The starting design was a 73-residue minibinder set against a bacterial YkgJ family cysteine cluster protein.

Target sequence: MPRDPSFTKVFQRIRAKKPKDLDTQFEKAHEAVFENIDCLDCGNCCKTTSPMWNETDIQRVAKLQKMKVSDFLDTYLIKDADGDWVYPSSPCPFLLEDNACDIYEHRPKACREYPHTDRKNMLGILKLTQKNALICPAVSQIMEKLERIYN

Starting binder sequence: VDLSKLSKDQRRYLKYLARYYERRKKKGDASEEELREIMEKFKSAVFKYDPEARKKANPDEAVREYFKAILKN

Modelled complex:
Amino acid sequence: MPRDPSFTKVFQRIRAKKPKDLDTQFEKAHEAVFENIDCLDCGNCCKTTSPMWNETDIQRVAKLQKMKVSDFLDTYLIKDADGDWVYPSSPCPFLLEDNACDIYEHRPKACREYPHTDRKNMLGILKLTQKNALICPAVSQIMEKLERIYN
Amino acid sequence: VDLSKLSKDQRRYLKYLARYYERRKKKGDASEEELREIMEKFKSAVFKYDPEARKKANPDEAVREYFKAILKN
Repeated sequence: MPRDPSFTKVFQRIRAKKPKDLDTQFEKAHEAVFENIDCLDCGNCCKTTSPMWNETDIQRVAKLQKMKVSDFLDTYLIKDADGDWVYPSSPCPFLLEDNACDIYEHRPKACREYPHTDRKNMLGILKLTQKNALICPAVSQIMEKLERIYN
Repeated sequence: VDLSKLSKDQRRYLKYLARYYERRKKKGDASEEELREIMEKFKSAVFKYDPEARKKANPDEAVREYFKAILKN
């Protein structure tokens, strides 16, 4: 484990320096780490957080479940303070006891893209990434690599 | 088998299914029917993502080659 699990100093340096290669370095680290990380071993994001469900995700999965959209919303989701559709509580209702996802092929876009470490404009989501470093072992390992680059 | 013609998300799903199959088989807590269901999802995804594999003389061998390749990396 890193000595500072929130990586405060490296995030401060990144905010200050705004490296032009930040997205590239995140993507390289992401690919290297995910070659060996298996989420079936962990399940932490499914156990402790909620993806944001967009309208397309809701329609797709409601259809898969053979439910009206209104019934799907009433069963699985609530609007949070920001107006986003999220689960009312943890763990994710689709998480199985063996850390498998019951709807993996059709999971929300947020889950498909989680932990968002291989995208453009990583500067815009540093606060989210720092939060995810405390949850996801892959993000923690990515930040260890970046700490060596942006020391 | 050329995994590079699959999208990143397609490779991720195939790897997920293959790893899940191997975990359940190794643990021994899955019935033969449950293991078969995972493999049928894998096979279905392979043919959906690579329709040319279904057209080969031995489509089941093509699926097995995907399974070996995806677990390798």

All structures and binding effects described here were computed rather than measured.

The binder laid its first helix across a surface made largely of loops. In the middle, its Tyr13, Tyr16 and Tyr20 covered a patch including target Leu40, Ala100 and Tyr104. Charged residues flanked them: binder Lys8 and Arg23 paired with target carboxylates, and binder Asp9 with target arginines. From the second helix, Lys48 reached target Glu105. Each mutant was compared with its parent, the best design at that point.

## Mutant 1: Lys8Pro/Asp9Ser

Engineered into the starting design, Lys8Pro/Asp9Ser was predicted to loosen binding greatly. Lys8 had formed salt bridges with target Glu31 and Asp118, and Asp9 with target Arg107 and Arg112. The mutant could not be placed reliably. Both charges were gone, and proline may also have disturbed the helix.

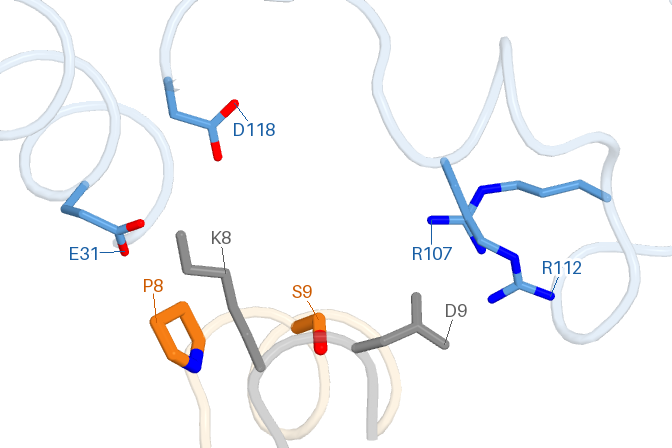
Lys8Pro/Asp9Ser, with old side chains in gray, new ones in orange, and target Glu31, Arg107, Arg112 and Asp118 in blue. In every panel, a dashed line is a polar contact in that particular model; a bond that most other predictions lack is treated as absent in the text.

## Mutant 2: Asp9Glu

Asp9Glu was roughly binding-neutral in the prediction, and the parent stayed. Glutamate kept the salt bridge to target Arg107 and still rested against Arg112, though without pairing with its charge. The site seemed to tolerate a longer acid.

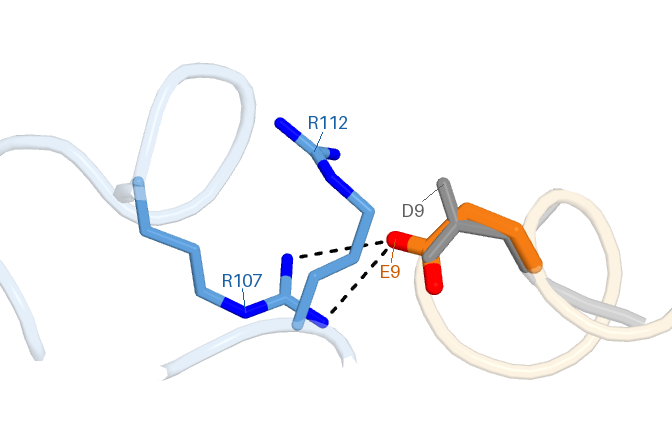
Asp9Glu beside target Arg107 and Arg112.

## Mutant 3: Tyr13Lys/Arg19Lys

As modelled, Tyr13Lys/Arg19Lys appeared to compromise binding severely. Tyr13 had lain against target Tyr104 and Glu105, hydrogen-bonding to the latter, while Arg19 had bonded to the backbone of target Ile37. Lysine offers neither a ring nor arginine's spread of hydrogen-bond donors, but no dependable pose emerged to suggest which loss mattered.

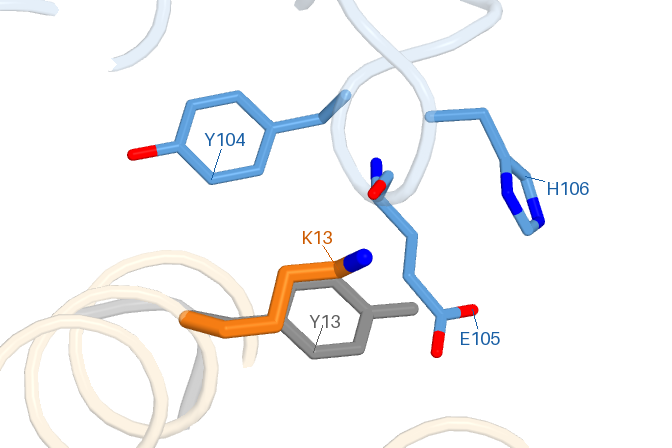
Tyr13Lys laid onto the parent's pose, with target Tyr104, Glu105 and His106.

## Mutant 4: Tyr13Trp

For Tyr13Trp, the predicted outcome was a loss of affinity. Tryptophan lacked the hydroxyl that had bonded to target Glu105, and the binder's placement became uncertain. The larger ring may have been hard to fit beside target Tyr104.

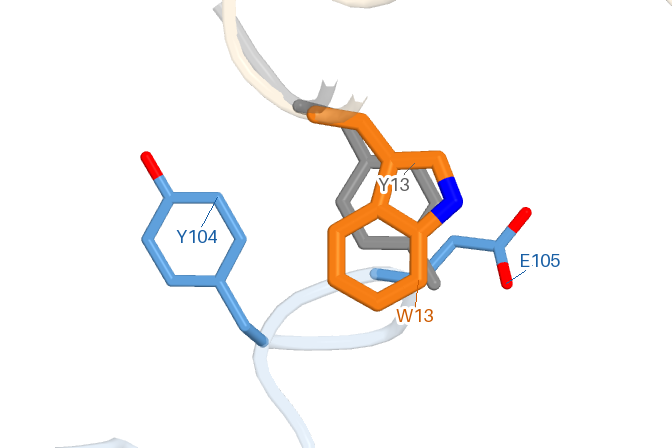
Tyr13Trp next to target Tyr104 and Glu105.

## Mutant 5: Asp9Ala

Bearing Asp9Ala, the binder was expected to bind far less strongly. A methyl group could not replace the salt bridges to target Arg107 and Arg112, and no convincing complex formed. Set beside the tolerated glutamate, this pointed to a need for negative charge.

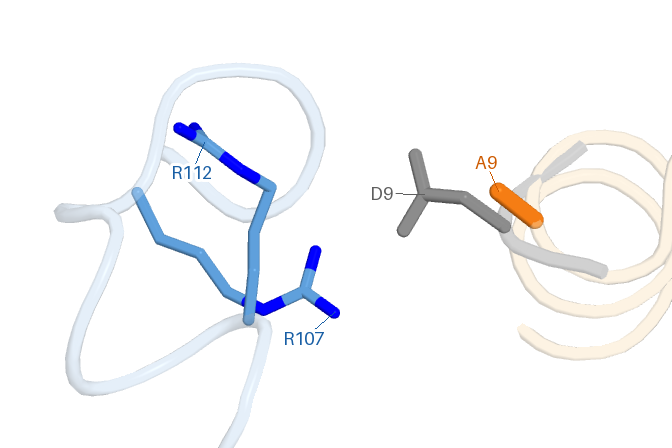
Asp9Ala with target Arg107 and Arg112.

## Mutant 6: Tyr13Leu/Tyr16Gln

Introducing Tyr13Leu/Tyr16Gln sharply loosened predicted binding. Tyr16 had packed against target Leu40 and Tyr104 and hydrogen-bonded to the backbone of Cys101. Polar, flexible glutamine was probably a poor substitute, but the Tyr13 ring went too, so the unsettled pose could not be blamed on either mutation alone.

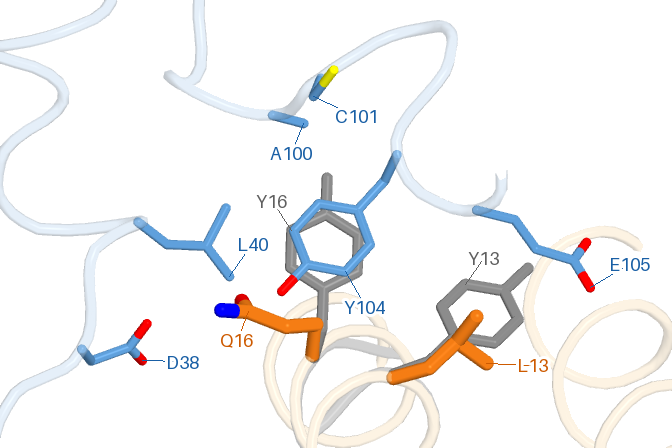
Tyr13Leu/Tyr16Gln laid onto the parent's pose, near target Leu40, Cys101, Tyr104 and Glu105.

## Mutant 7: Tyr13Ser/Arg23Lys

Tyr13Ser/Arg23Lys was a large computed gain for binding, and this mutant became the parent. Ser13 still touched target Tyr104 and Glu105, but hydrogen-bonded to Arg107 instead of Glu105. Lys23 kept the salt bridge to target Asp41 while giving up Asp38 and Leu40.

Elsewhere, binder Leu17 settled against target Glu105, and binder Lys41 engaged both the charge and backbone of target Asp102. Binder Arg12 and Arg19 lost their bonds to the target backbone, and Lys48 its salt bridge. A smaller residue at position 13 may have let the helices reseat, although neither mutation was tested alone.

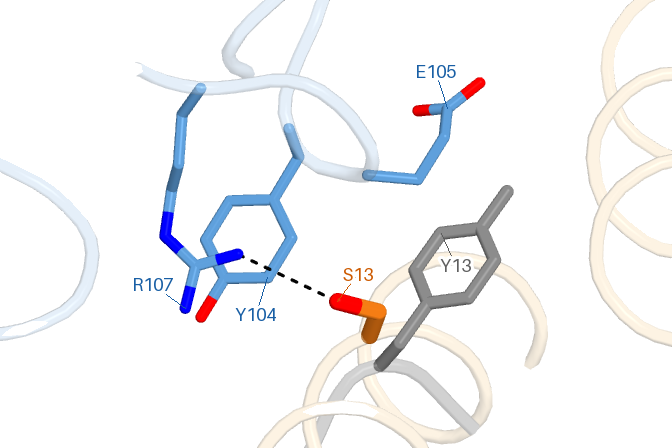
Tyr13Ser among target Tyr104, Glu105 and Arg107.

## Mutant 8: Leu17Ile/Lys23Leu

In the calculations, Leu17Ile/Lys23Leu appeared to weaken binding badly, leaving no trustworthy pose. Leucine at position 23 could not pair with target Asp41. Isoleucine branches closer to the backbone than leucine and may have spoiled the fit of position 17 against target Glu105.

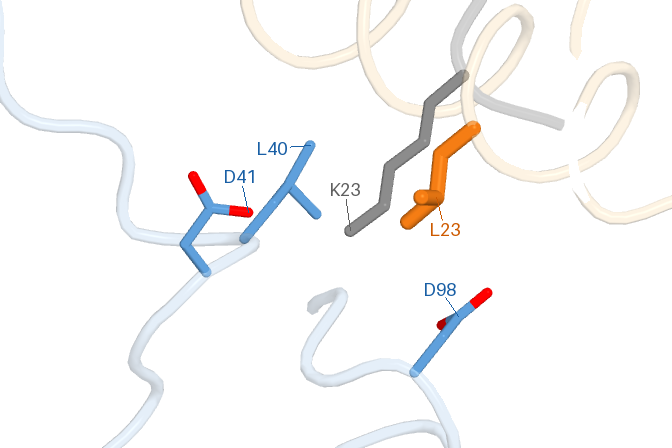
Lys23Leu near target Leu40, Asp41 and Asp98.

## Mutant 9: Tyr16Met/Tyr20Met

The prediction for Tyr16Met/Tyr20Met was a large loss of affinity. Both rings had rested on target Leu40, with Tyr16 hydrogen-bonding to target Cys101 and Tyr20 to target Asp98. The mutant found no clear binding position, suggesting that flexible hydrophobic chains could not replace this pair of hydroxyl-tipped rings.

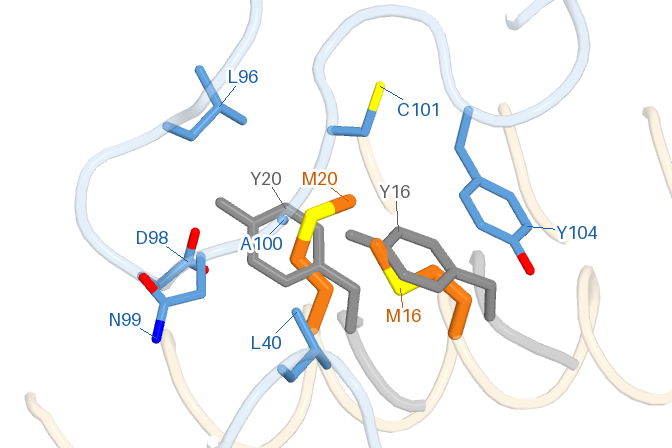
Tyr16Met/Tyr20Met with target Leu40, Asp98, Ala100, Cys101 and Tyr104.

## Mutant 10: Lys23Arg/Tyr49Arg

With Lys23Arg/Tyr49Arg, the binder was predicted to bind much less strongly. Lys23 had paired with target Asp41, whereas Tyr49 had only grazed target Glu105. The mutant's pose was too uncertain to interpret. Since the starting design had accommodated Arg23, suspicion fell on position 49, without proof.

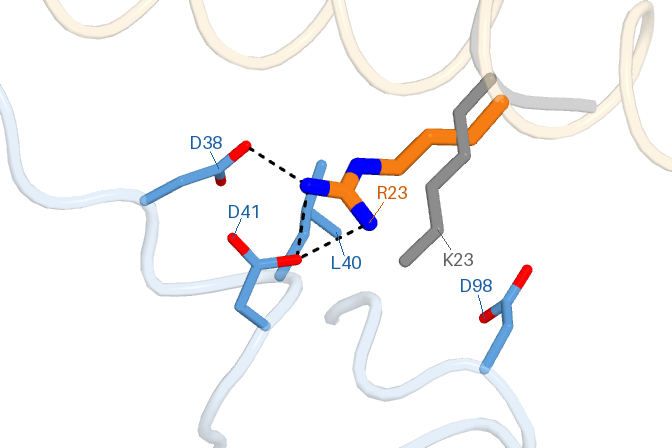
Lys23Arg beside target Asp38, Leu40, Asp41 and Asp98.

## Mutant 11: Lys8Tyr

Built into the parent, Lys8Tyr loosened modelled binding. It traded a salt bridge with target Glu31 for packing and a hydrogen bond with His30, while binder Arg12 regained its bond to the backbone of target Arg112. The new contacts apparently did not repay the lost charge pair.

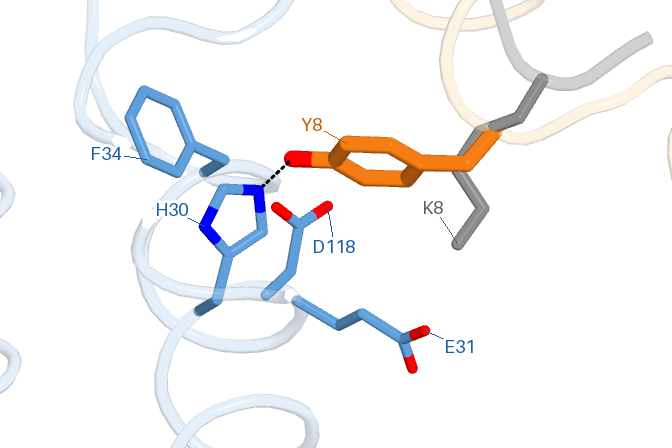
Lys8Tyr with target His30, Glu31, Phe34 and Asp118.

## Mutant 12: Asp9Ser

Asp9Ser was a heavy loss for predicted binding. The parent's aspartate had paired with target Arg107 and leaned on Arg112, and without it the binder could not be positioned with confidence. Serine fared like alanine, implying that polarity was no substitute for charge.

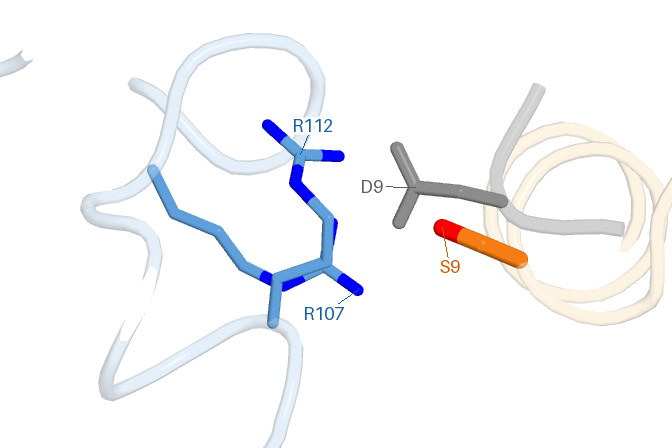
Asp9Ser near target Arg107 and Arg112.

## Mutant 13: Tyr49Asn

By computation, Tyr49Asn appeared to compromise binding greatly. Tyr49 had only brushed target Glu105, and asparagine made no lasting contact. Binder Ser13, however, lost its hold on target Glu105 and Arg107, while binder Lys15 gained a bond to the backbone of target Glu35. Tyr49 may therefore have supported the interface indirectly, by helping to position the helices.

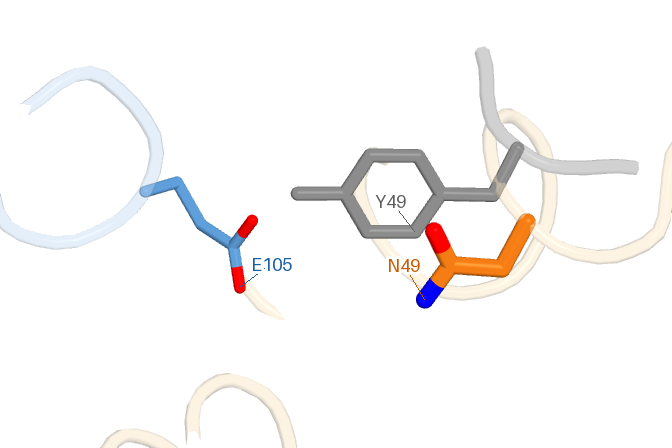
Tyr49Asn and target Glu105.

## Mutant 14: Arg12Ile/Ser13Phe

For Arg12Ile/Ser13Phe, the expected result was a steep fall in affinity. Both new side chains packed against target Tyr104, but the hydrogen bonds from Arg12 to that residue and from Ser13 to target Arg107 disappeared. Binder Lys48 and Tyr49 engaged target Glu105, while binder Asp9 lost its salt bridge, Leu17 its packing and Lys41 its bond to the target backbone. Renewed bulk at position 13 may have partly undone the earlier reseating.

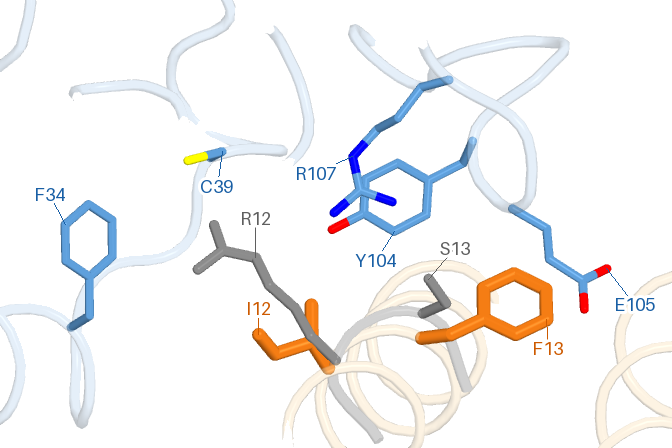
Arg12Ile/Ser13Phe among target Phe34, Tyr104, Glu105 and Arg107.

## Mutant 15: Tyr20Leu

Carrying Tyr20Leu, the binder was computed to bind far more weakly. Leucine still met target Leu40 but lost Ala100 and Asp98, including the hydrogen bond. Binder Ser13 and Leu17 also lost contacts, though Lys23 gained a salt bridge to target Asp38. Tyrosine's reach and hydroxyl seemed to matter beyond simple hydrophobic cover.

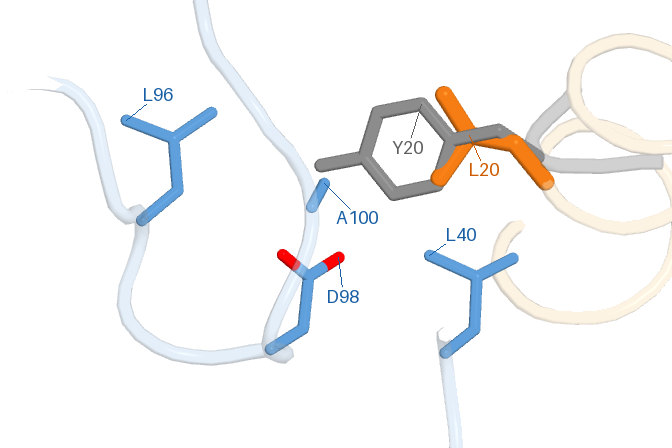
Tyr20Leu with target Leu40, Leu96, Asp98 and Ala100.

## Mutant 16: Lys48Arg

Engineered into the parent, Lys48Arg tightened predicted binding and was carried forward. Lysine had skimmed target His106, and arginine made only glancing contact with Glu105 and His106. These contacts did not explain the gain.

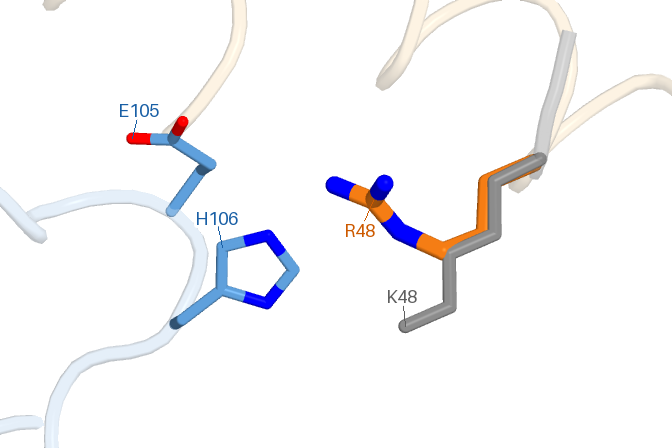
Lys48Arg beside target Glu105 and His106.

## Mutant 17: Arg12Lys/Tyr16Trp

Arg12Lys/Tyr16Trp was a major loss for modelled binding. Lys12 gave up arginine's packing against target Tyr104 yet stayed near the like charge of Arg107. Trp16 spread over target Leu40, Ala100, Cys101 and Tyr104 but lacked the hydrogen bond to the Cys101 backbone, and binder Ser13 and Arg19 lost some packing. Broader coverage apparently could not offset the combined losses.

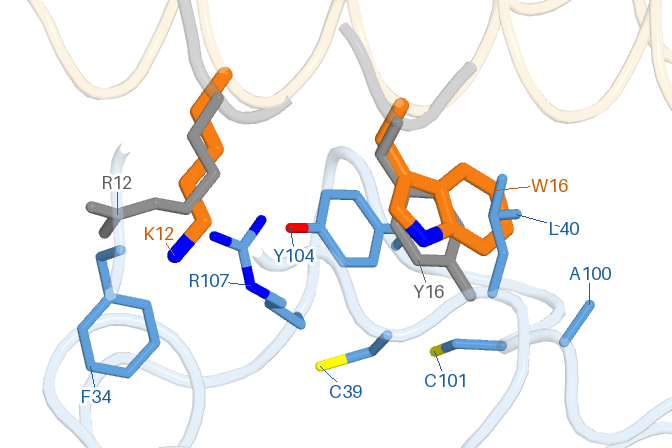
Arg12Lys/Tyr16Trp with target Leu40, Ala100, Cys101, Tyr104 and Arg107.

## The resulting design

The best design was mutant 16, which carried Tyr13Ser/Arg23Lys/Lys48Arg. It had a confidently modelled interface and was predicted to bind far better than the start.

Final binder sequence: VDLSKLSKDQRRSLKYLARYYEKRKKKGDASEEELREIMEKFKSAVFRYDPEARKKANPDEAVREYFKAILKN

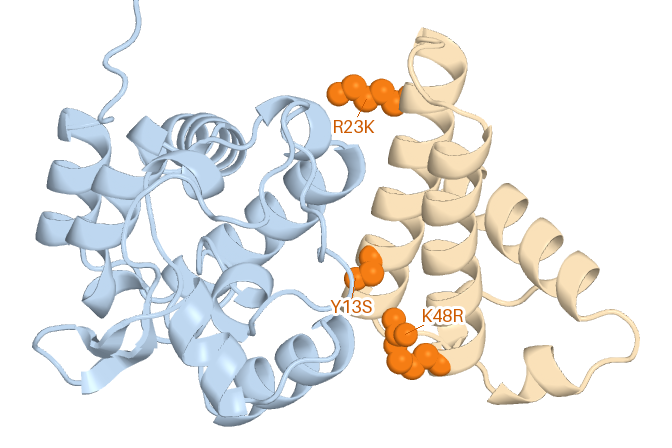
The whole final complex, with the target in pale blue, the binder in pale orange and the side chains of Tyr13Ser/Arg23Lys/Lys48Arg as orange spheres.

Against this target, the predictions favored tyrosines at binder positions 16 and 20, packing around target Leu40 and hydrogen-bonding to Cys101 and Asp98. They also favored matched charges around that core: an acid at binder position 9 for target Arg107 and Arg112, and lysine at position 8 for target Glu31. Binder Lys23 and Lys41 added salt bridges to target Asp41 and Asp102, and binder Leu17 covered target Glu105. Small, polar serine was preferred at binder position 13, though its gain was seen only together with Lys23. On the second helix, Arg48 and Tyr49 were favored despite scarcely meeting the target.

The predictions argued against neutralizing binder position 9, enlarging position 13, replacing the core tyrosines, or treating a residue as dispensable because it made little direct contact.